# Side-chain swaps in a minibinder against monomethylamine corrinoid protein 1

The target was monomethylamine corrinoid protein 1 from Methanosarcina acetivorans: ANQEIFDKLTNAIATQNVAGCAQLAQEALDAGISPLDIITKGLSPGMKIIGDKFEAAEVFLPQIMMSAKAMEAAMKVLTPELEKTKVEGEEGTGLAITFVAEGDIHDIGHRLVTTMLGANGFDILDLGTDVLNETVVEEAAKHKGEKVLLVGSALMTTSMLGQKDLMDRLREENLRDSVKCMFGGAPVSSKWIDEIGADATAENAAEAAKVALNIMK

The starting design was a helical minibinder of 92 residues: GPMKFIRRNYEEYKKYSKKISDEAAKELILDILIYFLMLMVKYMIKNGYSIARIIELEEVFMELYNKVVDAKPEDVPKVDFEKYFDEFEKLL

Here is the predicted structure of the unmutated complex.
């Protein structure tokens, strides 16, 4: 019934229309379309189209990154409305606390993962960049008893080493069993995840959302 | 290796940047540079490079990255990206 609006959203993503995508998301909300339908029927198909074109070498990084920015812009409109649709006491997907380690520059990967987690039903607490392990531990402690996923990104090899320190701190504070821990970034491997006793890693933002849903079951 | 992909996507960035503001173009190239670093580090890990060599590449990358960060948006095209791409290629 709302296919025209969904097609416009899909096209706005696939054509890198950042401002237009946010505007269309608001128009869809004003028309009474659920935020989840806007995401799954309008926005996500657009990201699939551009991703397929990227794999086929029909578009390149500028297009992918600007399409991701369009998705992000729409999600800023939709996230508050997703919060309103939750029923108190209903078991949700969980709270994703996302962050980039102190001194690291992995901002785009962090933003993409955060966006995809939100689109897949996680409540988001985005701590941003340059985040101390102490801050992450403090936030985990505040949410003890909730379903919590810590999602850390490290692009620099030295920043990756701080992931072990974070895991050690969580154990020292008796918070390790209170949270799931997923770490990503180019230097992060499954061997490293096993070594530090974390729960998972992923190769990209789309995979990260799938892995997160799986480990939070 | 990753340099063919990197050089191609830099050329595509230059084409795309003509269609957007200098401020948006600066944000875009910074995001693209981070992707380039990710590709180079992944390549180096898969191919058994020493940690010291990976750190050396990361230091050269940060030199380029910081030059872009510090440049006024309109001056970003004046940065000598090809010099740094040549340096990456030597390390890879």
């Amino acid at each position: 019934a709302n296919q025209e609006i969904f097609d416009k959203l899909t096209n706005a993503i696939a054509t890198q229309n950042v401002a237009g995508c946010a505007q269309l998301a608001q128009e869809a909300l004003d028309a009474g379309i659920s935020p989840l339908d806007i995401i799954t029927k309008g926005l996500s198909p657009g990201m699939k189209i551009i991703g397929d074109k990227f794999e086929a070498a029909e578009v390149f990084l500028p297009q992918i990154m600007m399409s991701a920015k369009a998705m992000e812009a729409a999600m800023k409109v939709l996230t508050p409305e997703l919060e309103k649709t939750k029923v108190e006491g209903e078991e949700g997907t969980g709270l994703a606390i996302t962050f980039v380690a102190e001194g690291d520059i992995h901002d785009i990967g962090h933003r993409l993962v955060t966006t995809m987690l939100g689109a897949n039903g996680f409540d988001i607490l985005d701590l941003g960049t340059d985040v101390l392990n102490e801050t992450v531990v403090e936030e985990a402690a505040k949410h003890k008893g909730e379903k919590v996923l810590l999602v850390g990104s490290a692009l620099m090899t030295t920043s990756m080493l701080g992931q072990k320190d974070l895991m050690d701190r969580l154990r020292e504070e008796n918070l390790r069993d209170s949270v799931k821990c997923m770490f990503g970034g180019a230097p992060v491997s499954s061997k490293w995840i096993d070594e530090i006793g974390a729960d998972a890693t992923a190769e990209n933002a789309a995979e990260a959302a799938k892995v997160a849903l799986n480990i939070m079951k | 290796g990753p340099m063919k992909f990197i050089r191609r996507n830099y050329e595509e960035y230059k084409k795309y940047s003509k269609k957007i503001s200098d401020e948006a173009a600066k944000e875009l190239i910074l995001d693209i540079l981070i992707y380039f670093l990710m590709l180079m580090v992944k390549y180096m890990i898969k191919n058994g490079y020493s940690i010291a060599r990976i750190i050396e590449l990361e230091e050269v990358f940060m030199e380029l990255y910081n030059k872009v960060v510090d440049a006024k948006p309109e001056d970003v095209p004046k940065v000598d990206f090809e010099k740094y791409f040549d340096e990456f290629e030597k390390l890879l």

The site combined a hydrophobic patch (target Phe54, Phe60, Leu61, Pro62, Met65 and Met66), the basic Lys69 and Arg111, and a loop-rich surface bearing Ile105, Leu155, Met156, Ala186 and Glu203. The binder's first helix lay on the patch, its third faced the loops, and its second spanned both. All structures and effects on binding described here were computed predictions, presumably reasonable but never measured.

## D70N

The first swap neutralized binder Asp70, a third-helix residue with no lasting target contact. By the model, the mutant was slightly less likely to bind than the starting design. Asn70 also stayed clear of the target, while binder Asp31 lost its salt bridge to target Arg111, suggesting an indirect effect.

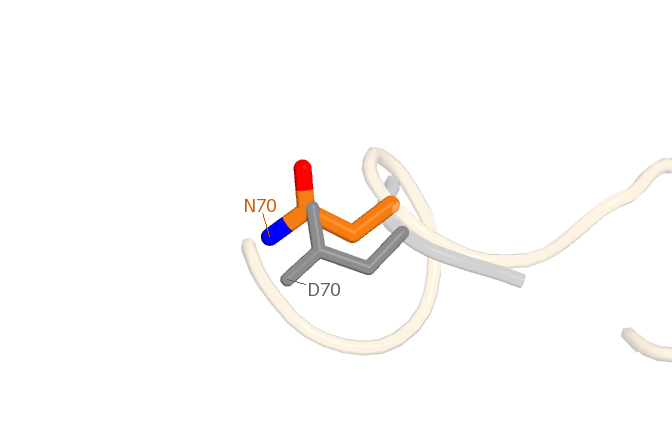
D70N, with the old side chain gray and the new one orange; target residues, blue in other close-ups, were too distant to draw. Each close-up shows one of several predicted models, with close polar atoms joined by dashes; the text counts only contacts that most of the models share.

## Y16N+Y35N

Two binder tyrosines became asparagines: Tyr16 had rested on target Pro62 and Met66, and Tyr35 on Leu61 and Met65. Predicted binding became far less likely. The mutant could not be placed reliably on the target. Small polar amides probably could not cover the hydrophobic patch as the rings had, although neither swap was tested alone.

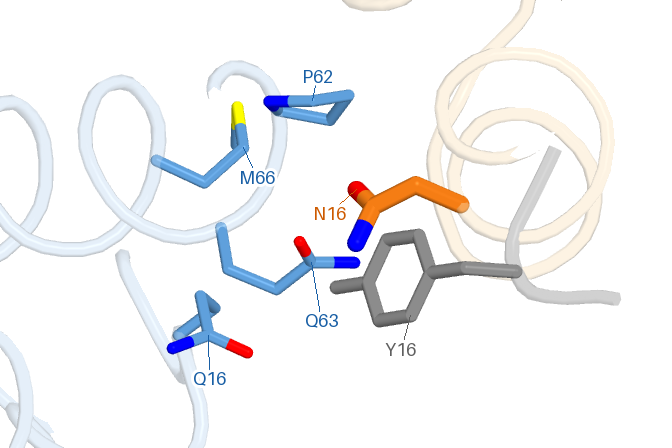
Y16N beside target Gln16, Pro62, Gln63 and Met66.

## N9Q+E59K

Binder Asn9 had touched target Phe60 and Leu61 and hydrogen-bonded to the Leu61 backbone, whereas binder Glu59 had no steady partner. The model judged this mutant less likely to bind. Gln9 kept those interactions and Lys59 made none, but binder Phe5 lost target Leu61. Neither swap could be singled out as the cause.

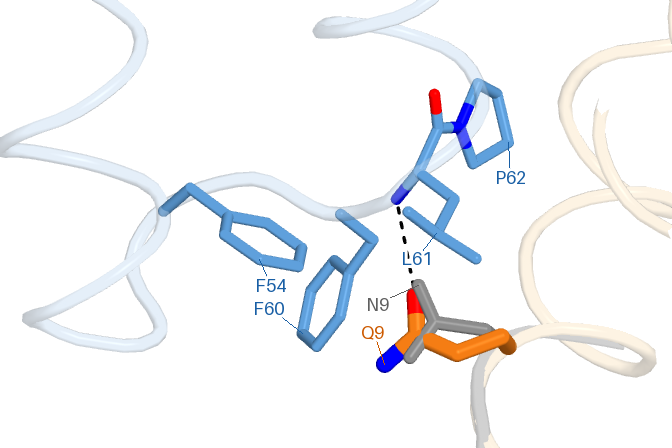
N9Q with target Phe54, Phe60, Leu61 and Pro62.

## I32M+M62K

Binder Ile32 had sat against target Leu61, Pro62 and Met65, and binder Met62 against Ile105 and Met156. Swapping both left the modelled chance of binding about the same, and the starting design stayed. Met32 reached the same partners, plausibly because it was also hydrophobic, while Lys62 retained only Met156.

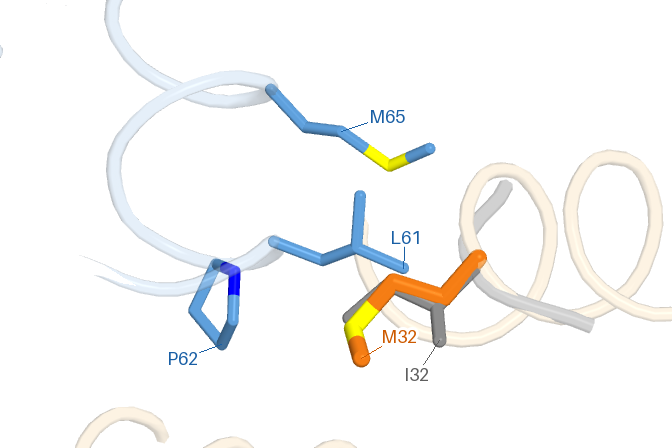
I32M against target Leu61, Pro62 and Met65.

## V41Y

In the binder's second helix, Val41, which had touched target Ala186, became tyrosine. The result was less likely to bind, according to the model. Tyr41 found no stable contact, the binder shifted, and salt bridges from its Glu27 to target Lys69 and its Asp31 to Arg111 disappeared. The ring was probably too bulky here.

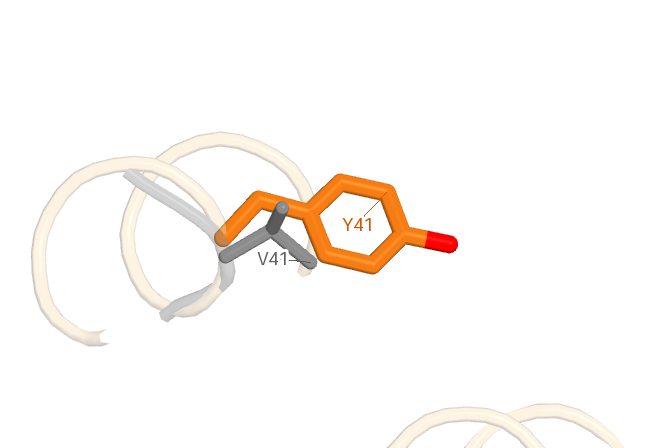
V41Y, with the old binder laid onto the new pose and no target residue near enough to draw.

## L30M+M38G+I45K

Binder Leu30 had no regular target partner, Met38 had lain on target Leu155 and Ala186, and binder Ile45 on Pro187. The triple mutant was predicted to be about as likely to bind and was not kept. Met30 stayed uninvolved, Gly38 only grazed the old partners, and Lys45 added a hydrogen bond to the Pro187 backbone. Gain and loss may have cancelled.

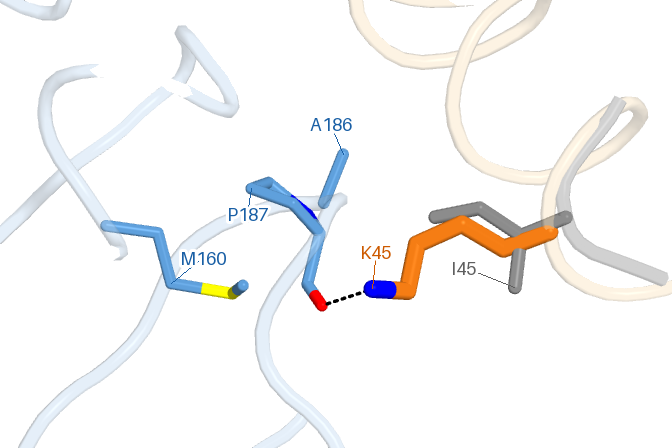
I45K near target Met160, Ala186 and Pro187.

## N9Q+I34V+D70N

This mutant lengthened binder Asn9, beside target Phe60 and Leu61, shortened binder Ile34, on target Ile105 and Leu155, and neutralized the binder's outlying Asp70. Its computed likelihood of binding fell. Gln9 and Val34 kept their partners and Asn70 had none, so their contacts did not explain the decline, though D70N had already been slightly unfavorable alone.

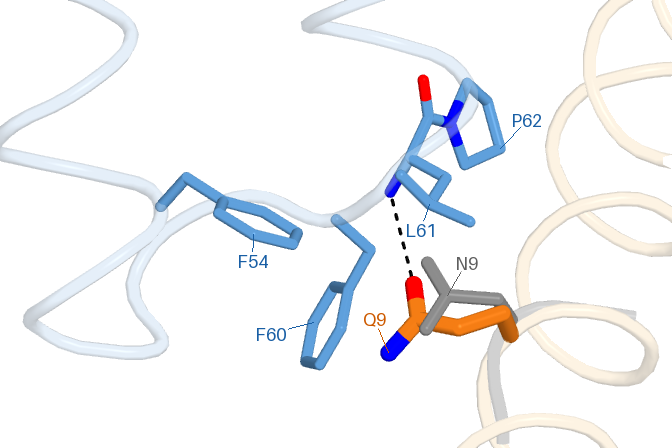
N9Q in the triple mutant, with target Phe54, Phe60, Leu61 and Pro62.

## A24I+M38K+Y49K

Of these binder residues, only Met38 had steadily touched the target, at Leu155 and Ala186. The model found the mutant slightly more likely to bind, making it the best design so far. Ile24 reached target Met66, and Lys38 kept methionine's contacts while forming a salt bridge with target Asp107; Lys49, in a binder loop, made none. Added hydrophobic cover or charge pairing could each have contributed.

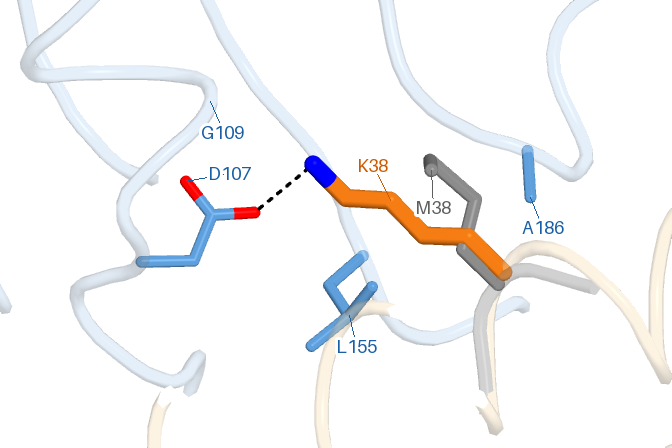
M38K among target Asp107, Gly109, Leu155 and Ala186.

## E58T

Binder Glu58 had leaned on target Met156 and Thr157, hydrogen-bonding to both the backbone and side chain of the latter. With threonine there, binding was far less likely by the model. Thr58 lost touch with the target and the binder moved. Threonine was presumably too short to replace a carboxylate that anchored the third helix.

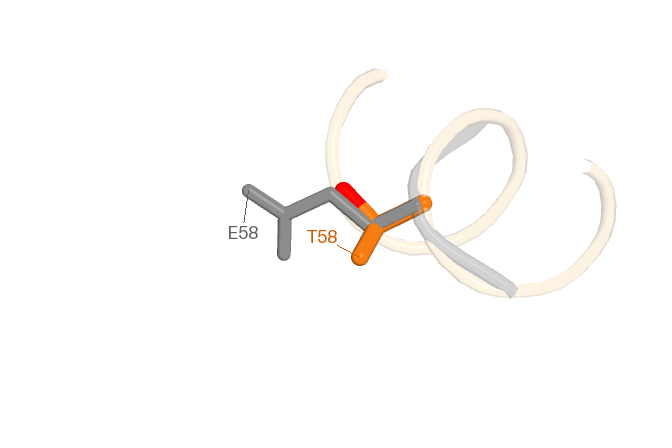
E58T, with the old binder superimposed on the new pose and no target residue within drawing range.

## L30K+E63K

Lysines replaced binder Leu30 and Glu63, neither in sustained contact with the target. The pair made predicted binding less likely. Neither lysine found a partner, but binder Asp31 lost its salt bridges to target Lys69 and Arg111. The added positive charge may have been unwelcome near these basic residues.

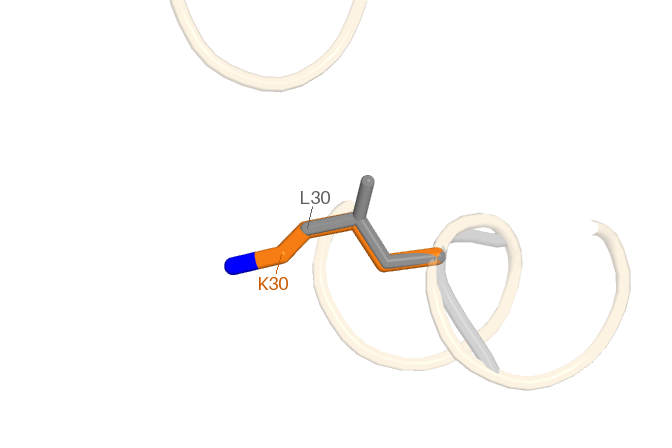
L30K, with no target residue close enough to show.

## I34T+I51T

Binder Ile34 had contacted target Ile105, Asp107 and Leu155, while binder Ile51 only brushed Thr157. With threonine at both positions, the mutant was more likely to bind, by the model, and became the best design so far. The partners were unchanged, leaving the gain unexplained. A smaller, polar side chain may have suited the neighborhood of Asp107, but Thr51 could equally have mattered.

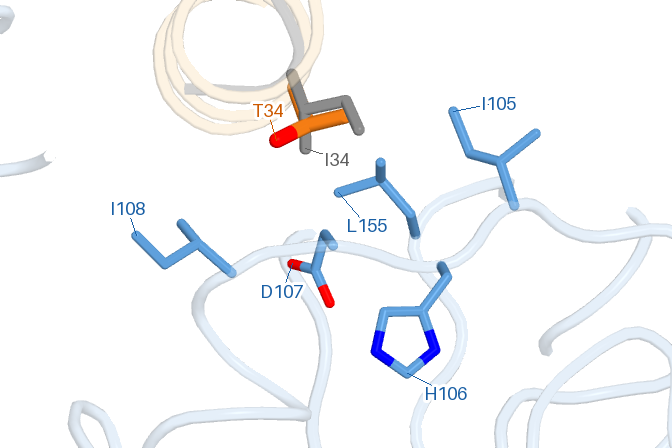
I34T with target Ile105, His106, Asp107, Ile108 and Leu155.

## N9Q+T51I

Glutamine replaced binder Asn9, on target Phe60 and Leu61, and binder Thr51, at the fringe of target Thr157, reverted to isoleucine. This combination lowered the modelled likelihood of binding. Both positions kept their contacts, although binder Phe5 again lost target Leu61. Either swap could have been responsible.

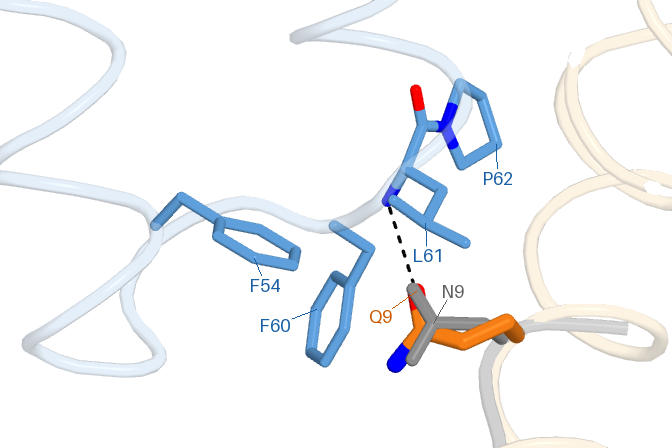
N9Q in the double mutant, beside target Phe54, Phe60, Leu61 and Pro62.

## T34D+K42R+E87K

Binder Thr34 had touched target Ile105, Asp107 and Leu155; binder Lys42 had touched Ala186 and paired with Glu203; binder Glu87 had no steady partner. The mutant came out less likely to bind in the model. Arg42 kept its contacts and added a hydrogen bond to the target's Gly185 backbone, and Lys87 stayed free. However, binder Asp34 and Asp31 both lay near target Asp107, making repulsion between acids a plausible cause.

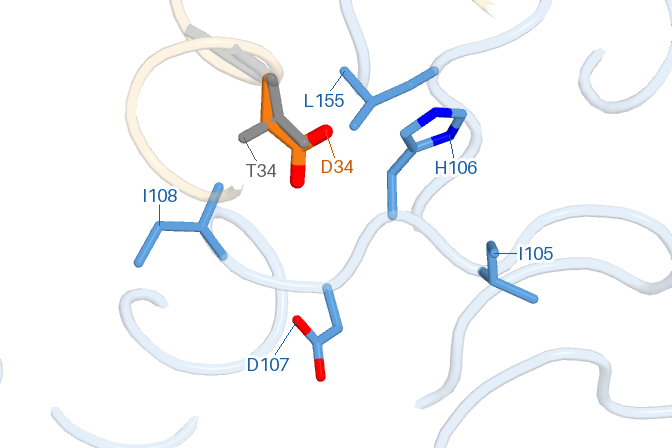
T34D with target Ile105, His106, Asp107, Ile108 and Leu155.

## K4A

Binder Lys4, in the first helix and without a persistent target contact, was trimmed to alanine. The predicted chance of binding hardly moved, and the swap was not retained. Ala4 also lacked a partner, so this side chain probably mattered little.

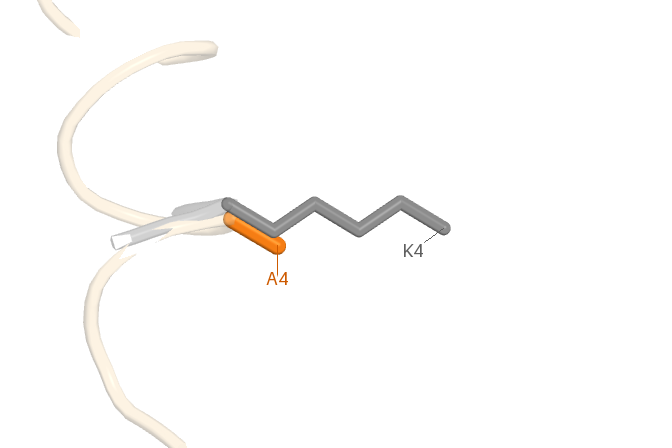
K4A, with no target residue near enough to appear.

## L39V

Valine replaced binder Leu39, a second-helix residue with no steady hold on the target. Binding became slightly more likely by the model, and this mutant became the best design so far. Val39 made no target contact either, so the contacts offered no explanation; a subtle change within the binder was possible.

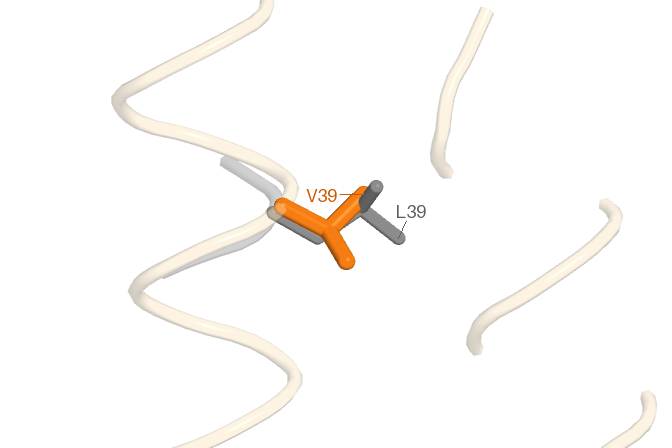
L39V, with no target residue in drawing range.

## N9Q

Binder Asn9, still on target Phe60 and Leu61, was now swapped alone. The model rated the mutant about as likely to bind as the best design so far, which kept asparagine. Gln9 preserved the packing and the backbone hydrogen bond. The earlier declines with N9Q may therefore have come from the accompanying swaps, including the loss of Thr51, although the backgrounds differed.

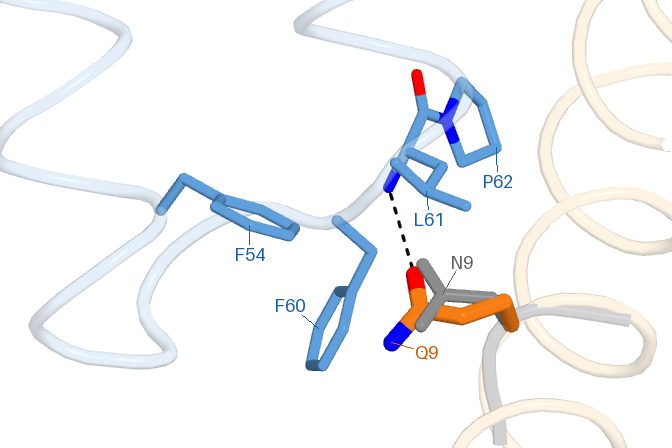
N9Q alone, with target Phe54, Phe60, Leu61 and Pro62.

## I55Y

Binder Ile55, which had rested on target Thr157, became tyrosine. Predicted binding was neither clearly more nor less likely, and isoleucine stayed. Tyr55 touched target Thr158 as well as Thr157, suggesting that this spot had room for a ring but gained little from it.

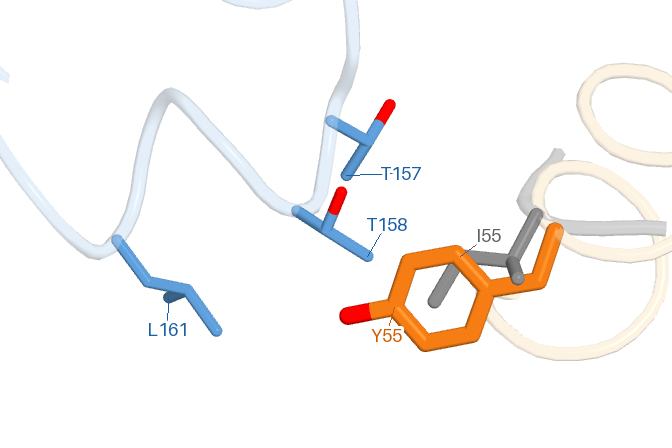
I55Y beside target Thr157, Thr158 and Leu161.

## A24I+I34T+M38K+L39V+Y49K+I51T

The best design overall had a confidently predicted interface and, by the model, was far more likely to bind than the start: GPMKFIRRNYEEYKKYSKKISDEIAKELILDILTYFLKVMVKYMIKNGKSTARIIELEEVFMELYNKVVDAKPEDVPKVDFEKYFDEFEKLL

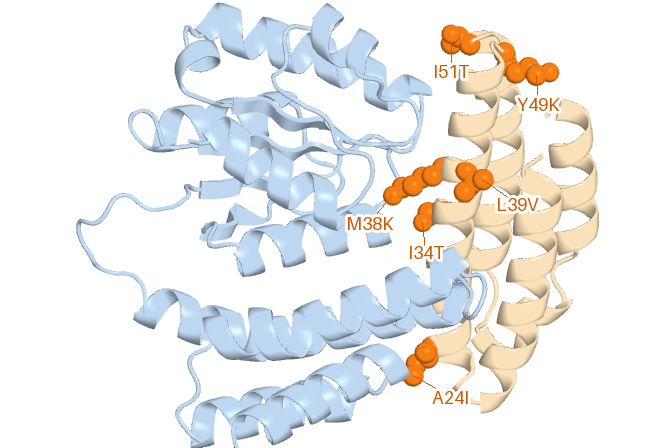
The final complex, with the target pale blue, the binder pale orange and side chains differing from the start as orange spheres.

The predictions favored broad aromatic and aliphatic cover of the target's hydrophobic patch, supplied by binder Phe5, Tyr16, Ile24, Leu28, Ile32, Tyr35 and Phe36, with an amide at position 9 bonding to the target's Leu61 backbone. Across the site, they favored a long hydrogen-bond acceptor, binder Glu58, against target Thr157.

Charges were complementary in the preferred design: binder Glu27 and Asp31 met target Lys69, Asp31 also met Arg111, and binder Lys38 and Lys42 met target Asp107 and Glu203, respectively. Binder threonines at 34 and 51 were favored as a pair, as were compact valines at 39 and 41.

The predictions argued most strongly against replacing both binder Tyr16 and Tyr35 with small polar residues or shortening Glu58, and also against a bulky ring at 41. More tentatively, because those swaps came in groups, they disfavored an acid at 34 beside target Asp107 and added lysines at binder positions 30 and 63.